Designing a nanobody against L-rhamnose mutarotase

Our target was L-rhamnose mutarotase from Actinomycetes, an enzyme that interconverts the anomers of L-rhamnose. The site combined helical residues, a stretch of strand and neighbouring loops.

Target sequence: MRVALHSVLKEGQESGYEREHATVPADLLESLGRAGITNWRIWRSGRHLFHLVDCEDFAATMAALDEDPVNHRWQEFIGAYVDHFETTAGSPVEGSAQMALGEVWELRAQAAQAGGDAG

Starting nanobody: QVQLQESGGGLVQAGGSLRLSCAASGNTLNILISGWYRQAPGKEREFVAGISVFGGTNYADSVKGRFTISRDNAKNTVYLQMNSLKPEDTAVYYCAVSFNPFVPSSGNVDYWGQGTQVTVSS

Structure prediction before any mutation:
Amino acid sequence: MRVALHSVLKEGQESGYEREHATVPADLLESLGRAGITNWRIWRSGRHLFHLVDCEDFAATMAALDEDPVNHRWQEFIGAYVDHFETTAGSPVEGSAQMALGEVWELRAQAAQAGGDAG
Amino acid sequence: QVQLQESGGGLVQAGGSLRLSCAASGNTLNILISGWYRQAPGKEREFVAGISVFGGTNYADSVKGRFTISRDNAKNTVYLQMNSLKPEDTAVYYCAVSFNPFVPSSGNVDYWGQGTQVTVSS
Repeated sequence: MRVALHSVLKEGQESGYEREHATVPADLLESLGRAGITNWRIWRSGRHLFHLVDCEDFAATMAALDEDPVNHRWQEFIGAYVDHFETTAGSPVEGSAQMALGEVWELRAQAAQAGGDAG
Repeated sequence: QVQLQESGGGLVQAGGSLRLSCAASGNTLNILISGWYRQAPGKEREFVAGISVFGGTNYADSVKGRFTISRDNAKNTVYLQMNSLKPEDTAVYYCAVSFNPFVPSSGNVDYWGQGTQVTVSS
């Protein structure tokens, strides 16, 4: 599954956040993989971060990371930079705890349907 | 704004049990982690237990196997079941919440409760 998230940095923490993500610890990469994450991309605009997470089961992944000591150390450290994650009542992605953004449009889905609708 | 109200503290003999409750009100949709900290006289406030909106739990080593954190989403209430209590567990227990989905340090806590006293007599 693919989950889009939106988080907000604390004021003045933008460059520090980017610096700390230039290379994350190798044991963190191993923990993310064990939890079922196959990719995670982060974009920044000002204090706003946009995440795209590829994983098999987002809720199970997050629950596993909650209990992972390597992730705890990383999150305690990086949490000094992050103010909050945005939540949305009625989020369309089950198991996202209202964190997932609603997808507005996907080209490949429309293109695949157009091939079926050409009749 | 989030308001937190603890309850369930009191006096108990060593080996006994207590159940703490923390009811949250206000802007509760943004709460992504809830937890408990405690502070004994003359000591720093320390992490006890946390639970995320995904159900993942975390405990301080000193309480593992004796304390259980749980959440009732319908009531916006978090519970701490405290079994096999020892005099060393005597402290003011604070409910804490974070708008960040990762394990709270004290610096990541967005709102604190007022605290409830737990006293364990020998």

In the starting complex, the nanobody's CDR1 lay by target T87, CDR2 met the helical surface around target M62 and D66, and CDR3 reached from target H72 to F85. Numbering is sequential along each chain, with no antibody scheme. Every structure and outcome here was computed, and none has been tested experimentally. Each design was made from, and compared with, the best one so far, which I will call the template.

Design 1. Predicted engagement of the target by the S52D/G56L/N58L/D110Y variant waned sharply, and no reliable pose emerged. Binder S52 had hydrogen-bonded to target D66, so an aspartate there may have been repelled, although any of the four replacements could have contributed.

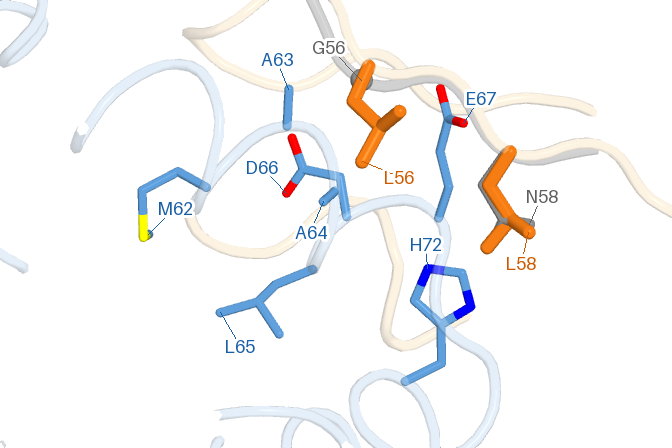
G56L and N58L laid onto the template's pose, with old side chains gray, new ones orange and target residues, including D66, E67 and H72, blue. Each close-up shows one of several predicted models, with close polar atoms joined by dashes; only those that persist from model to model count as bonds in the text.

Design 2. F54Q/F99Q yielded a binder expected to grip far less firmly, with no dependable placement. Binder F54 had nestled among target F58, A59, M62, A63 and M99, while binder F99 lay against target H84. Polar glutamine probably suited that first, hydrophobic patch poorly, but neither replacement was tried alone.

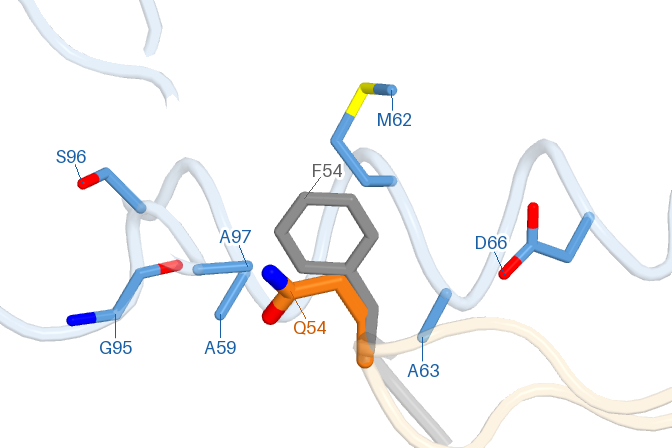
F54Q laid onto the template's pose, near target A59, M62 and A63.

Design 3. The computed effect of F102L on binding was negative. Binder F102 had rested on target Q75 and F85. Leucine kept Q75 but traded F85 for target M62, and binder N100 picked up target V82. Apparently these contacts did not make up for the aromatic ring.

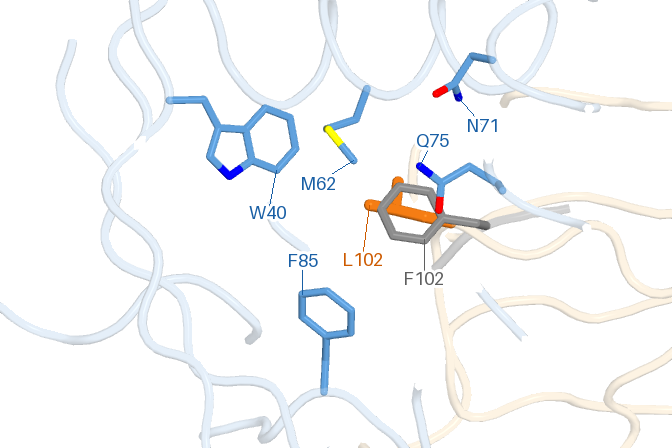
F102L with target M62, Q75 and F85.

Design 4. Under F102H/N108P, predicted affinity moved steeply downward, and the pose became uncertain. Histidine offered a more polar ring to target Q75 and F85, while proline constrained the binder's backbone where N108 had touched target G79. Either might have unsettled CDR3.

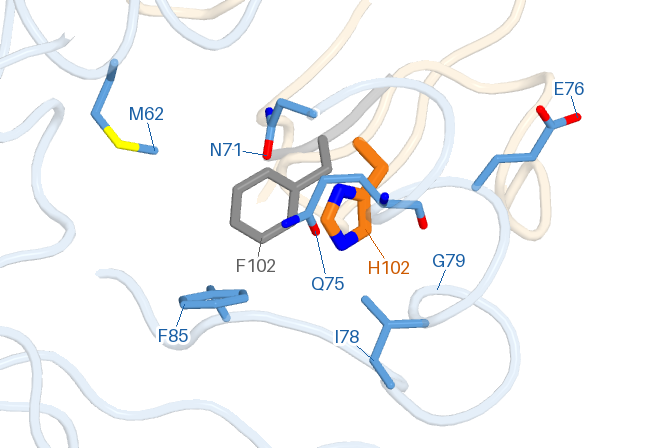
F102H laid onto the template's pose, near target Q75 and F85.

Design 5. For F102I, the expected effect on affinity was detrimental. Isoleucine touched target Q75 and G79 but missed F85, though binder N100 gained a hydrogen bond to the backbone of target V82. As with leucine, hydrophobicity alone seemed no substitute for a broad, flat ring.

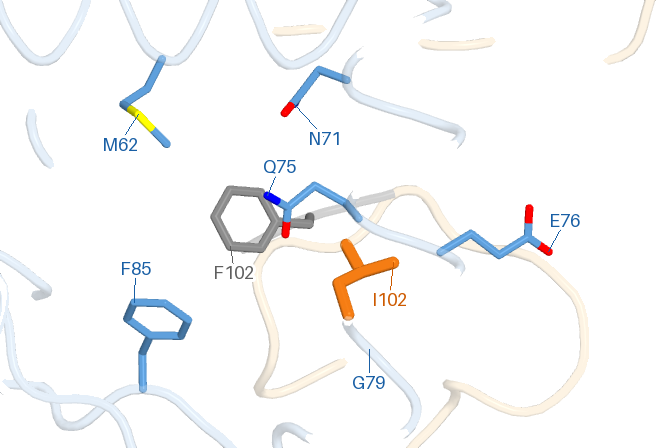
F102I with target Q75, G79 and F85.

Design 6. With F99I/F102M, modelled engagement fell away markedly, leaving no trustworthy pose. The binder had given up the rings that met target H84, Q75 and F85, and I cannot separate the cost of the two losses.

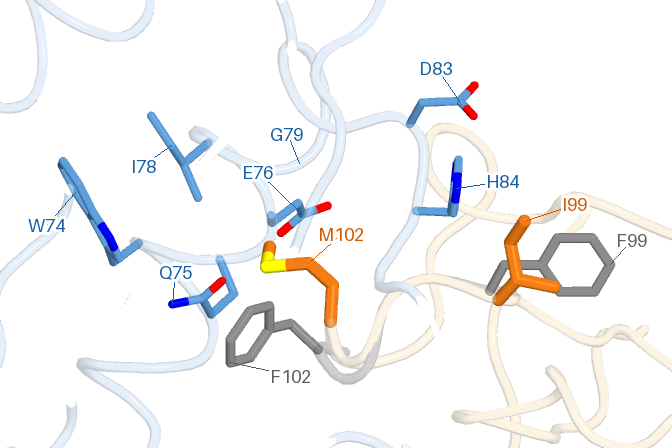
F99I/F102M laid onto the template's pose, near target Q75, D83 and H84.

Design 7. L29I gave a binder predicted to hold about as firmly as the template. This CDR1 position exchanged a backbone hydrogen bond to target T87 for packing against target A89 and Q98, and binder N108 gained a hydrogen bond to target K10. The changes may have balanced out, and the starting nanobody remained the template.

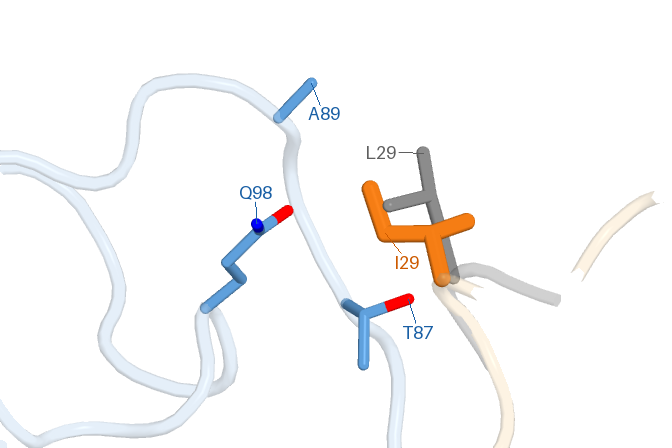
L29I with target T87, A89 and Q98.

Design 8. The modelled effect of P101M on binding was positive. In CDR3, proline had touched target F85 and M99, whereas methionine reached target M62, Q75 and F85. Binder L32 now met target F85 as binder F102 left it, and binder N100 hydrogen-bonded to the backbone of target V82. A longer, flexible side chain plausibly filled this largely hydrophobic space better. This became the template.

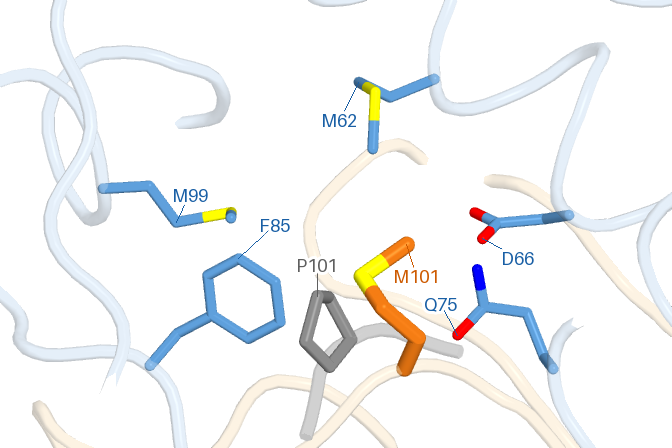
P101M with target M62, Q75, F85 and M99.

Design 9. Under L29M/N30I/F54S/G56D, computed affinity dropped a long way, and the binder could not be placed reliably. The replacements removed the binder's N30 amide, which had bonded to target T87, and its F54 ring. They also put an acid near target D66 and E67. Each was a plausible liability.

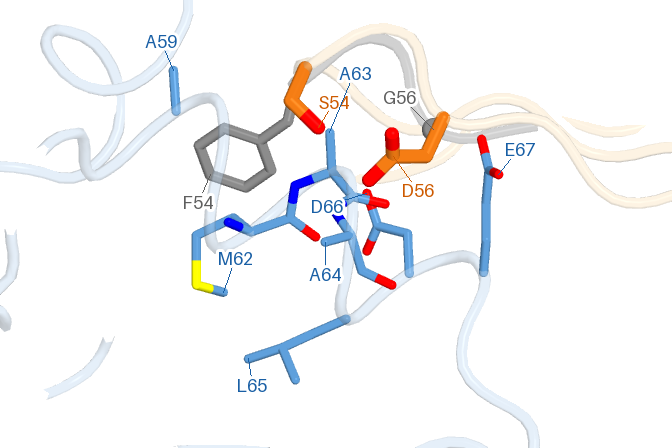
F54S and G56D laid onto the template's pose, near target M62, D66 and E67.

Design 10. The predicted effect of F99L/F102W on affinity was severely detrimental, with the pose left in doubt. In the template, binder F99 made a backbone-to-backbone hydrogen bond with target F85, and binder F102 touched target H72. Leucine could in principle keep that bond, so tryptophan's bulk was one suspect.

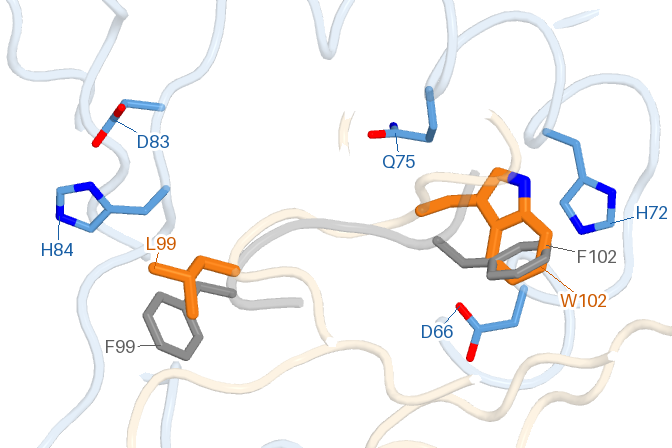
F99L/F102W with target H72, Q75 and H84.

Design 11. Engagement by the L29Q/N30Q/L32F/N58Q variant was predicted to weaken greatly, and no clear pose survived. Binder N30 had hydrogen-bonded to target T87, and binder N58 to target H72 and the D66 backbone. Longer amides may have overshot these partners, or phenylalanine at binder position 32 may have crowded target F85 and M99.

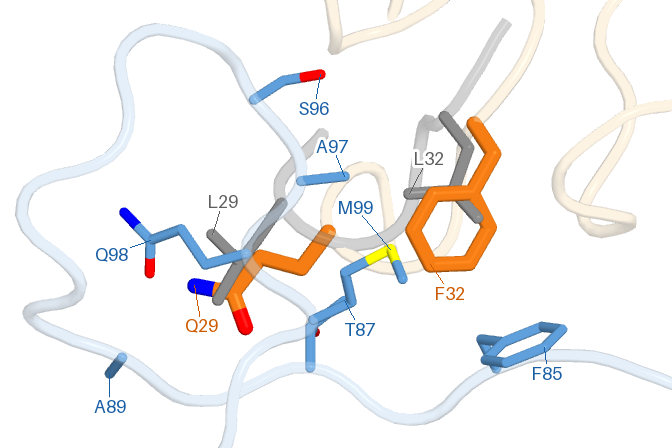
L29Q and L32F with target F85, T87, Q98 and M99.

Design 12. F54R/V103Y produced a much looser modelled grip and an unreliable pose. Arginine brought charge to the hydrophobic patch around target M62, while tyrosine added bulk where binder V103 had met target Q75 and E76. Either could have spoiled the fit.

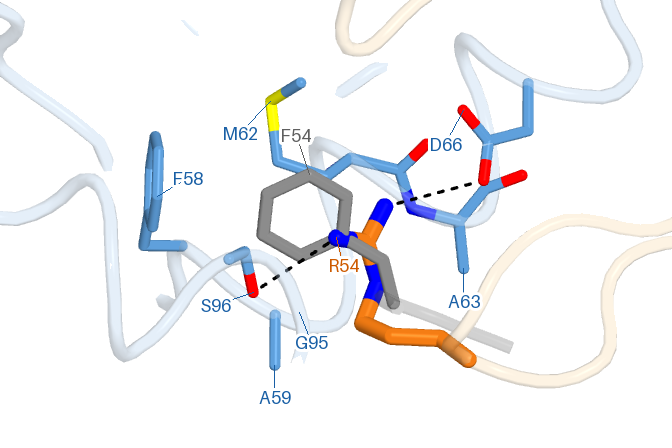
F54R with target F58, A59, M62 and A63.

Design 13. The effect of F99R/S106K on predicted binding was positive. Binder R99 kept the backbone bond to target F85, lay against target H84 and formed a salt bridge with target D83. Binder position 106 had no lasting contact before or after. Elsewhere, binder F102 shifted onto target M62 and L65. The salt bridge was the likelier explanation, though R99 was never tested alone. Both replacements entered the template.

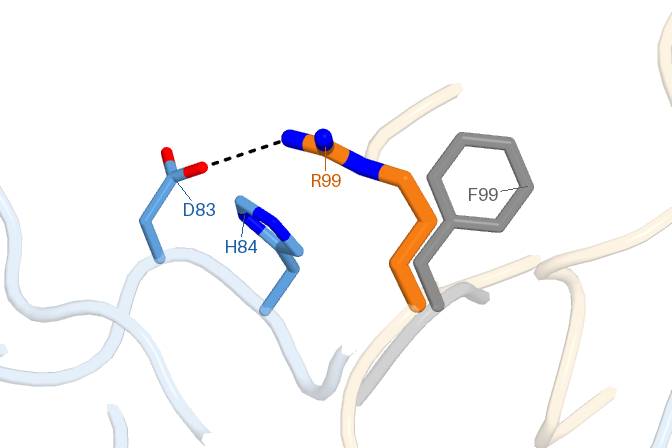
F99R with target D83 and H84.

Design 14. Under L32Y/F54M, expected affinity fell steeply, and no convincing pose was found. Binder L32 had sat against target F85, T87 and M99, where tyrosine may have been too large. Methionine, though hydrophobic, may also have covered the patch around target M62 less well than a ring.

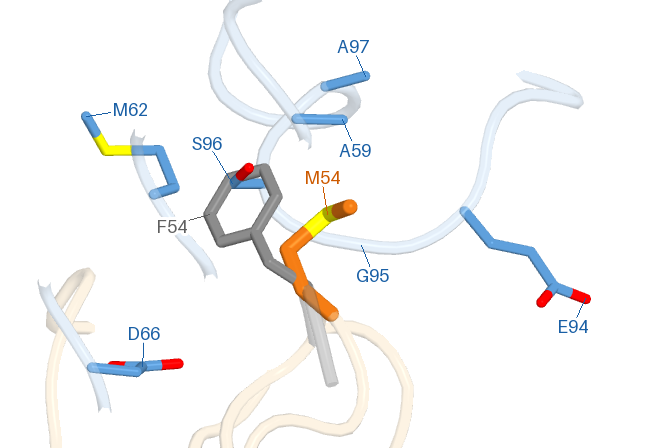
F54M with target A59, M62 and A97.

Design 15. For L29R/N58F/P104I/S105R, the computed effect on affinity was beneficial. Binder S105 had simply touched target E76; arginine formed a salt bridge with it, hydrogen-bonded to its backbone and extended over target G79 and A80. Binder R29 leaned on target Q98. Binder F58 stayed against target H72 but lost asparagine's bond to the target D66 backbone, and binder I104 found no consistent partner. All four were carried forward, with no single one earning the credit.

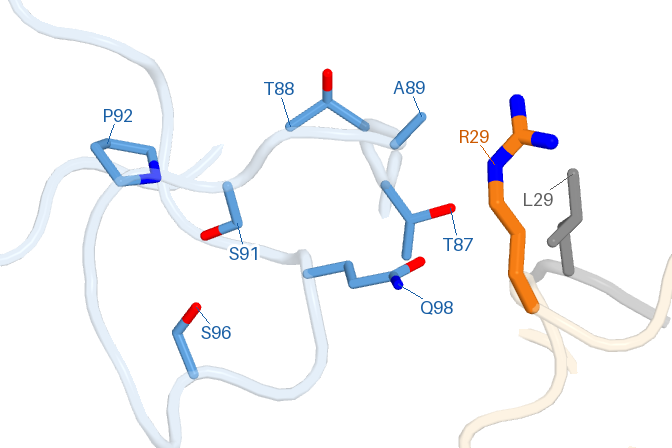
L29R with target T87, A89 and Q98.

Design 16. Modelled engagement by the S52H/G55A/F58L/F102L variant waned drastically, with no credible pose. Binder S52 had hydrogen-bonded to target D66, and binder F102 had covered target M62, L65, D66 and Q75. F102L had already been unfavorable in an earlier template, and a bulky histidine may have compounded the loss.

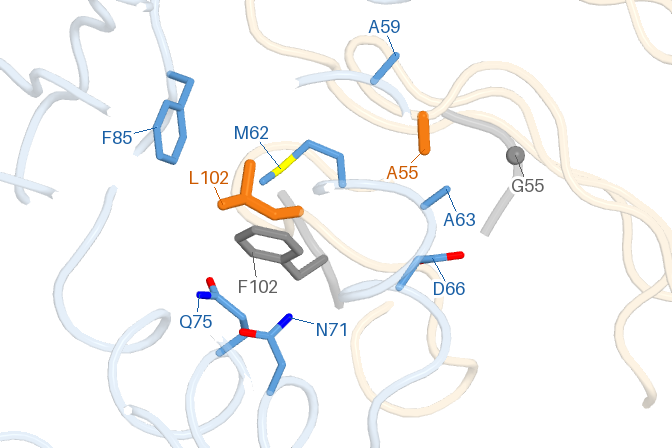
G55A and F102L with target M62, D66 and Q75.

Design 17. R105T yielded a binder expected to grip about as firmly as the template, which kept R105. Threonine only grazed target E76, and binder N108 lost its hydrogen bonds to target K10 and G79. So arginine's attractive contacts seemed dispensable, which cautions against crediting them for the gain in design 15.

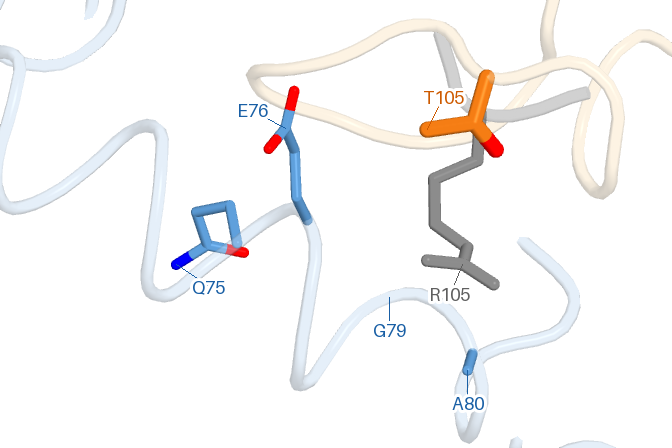
R105T with target E76, G79 and A80.

Design 18. The predicted effect of L32M on binding was negative, and the template kept leucine. Binder L32 had fitted against target F85 and M99, whereas methionine merely brushed target T87 and M99. Binder F54 also lost contact with target F58. Leucine's branched shape probably mattered here.

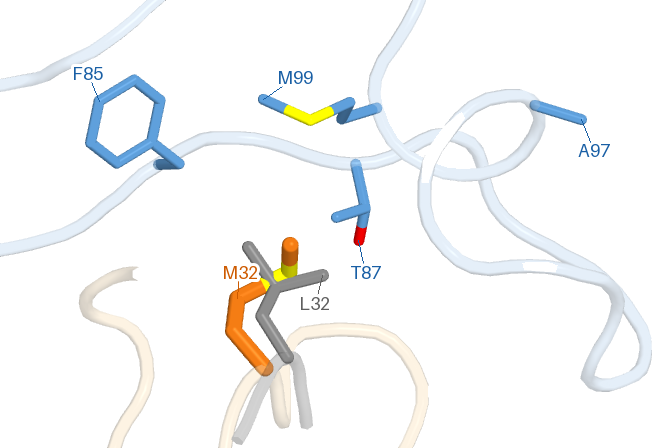
L32M with target F85, T87 and M99.

The best binder overall was design 15, carrying L29R/N58F/F99R/P101M/P104I/S105R/S106K. It was predicted to bind far better than the starting nanobody, with a confidently modelled interface.

Final sequence: QVQLQESGGGLVQAGGSLRLSCAASGNTRNILISGWYRQAPGKEREFVAGISVFGGTFYADSVKGRFTISRDNAKNTVYLQMNSLKPEDTAVYYCAVSRNMFVIRKGNVDYWGQGTQVTVSS

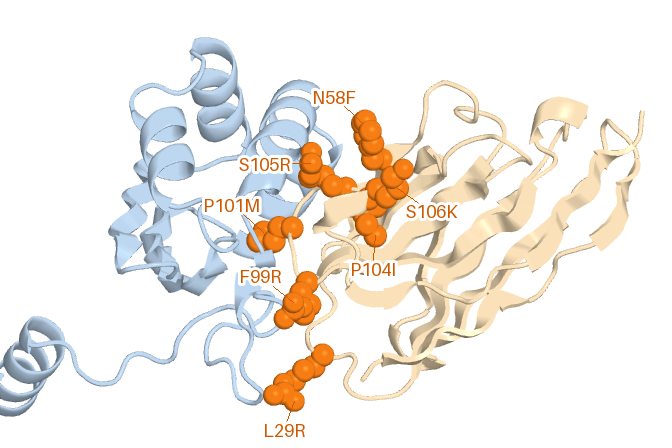
The final complex, with the target pale blue, the binder pale orange and side chains that differ from the start as orange spheres.

So what did this target want? The predictions favored a hydrophobic core of well-matched shapes around target M62, F85 and M99: leucine at binder position 32, methionine at 101 and phenylalanine at 102, each supported by single replacements. Binder F54 appeared central too, although it was only ever changed alongside other residues. Around that core, they favored polar partners, with binder S52 at target D66, binder N30 at target T87, and binder R99 pairing with target D83 while holding the backbone of target F85. Binder positions 29 and 105 were more forgiving. The predictions argued against giving up the binder's core phenylalanines or L32 and, more tentatively, against enlarging those residues or placing acids beside target D66 and E67.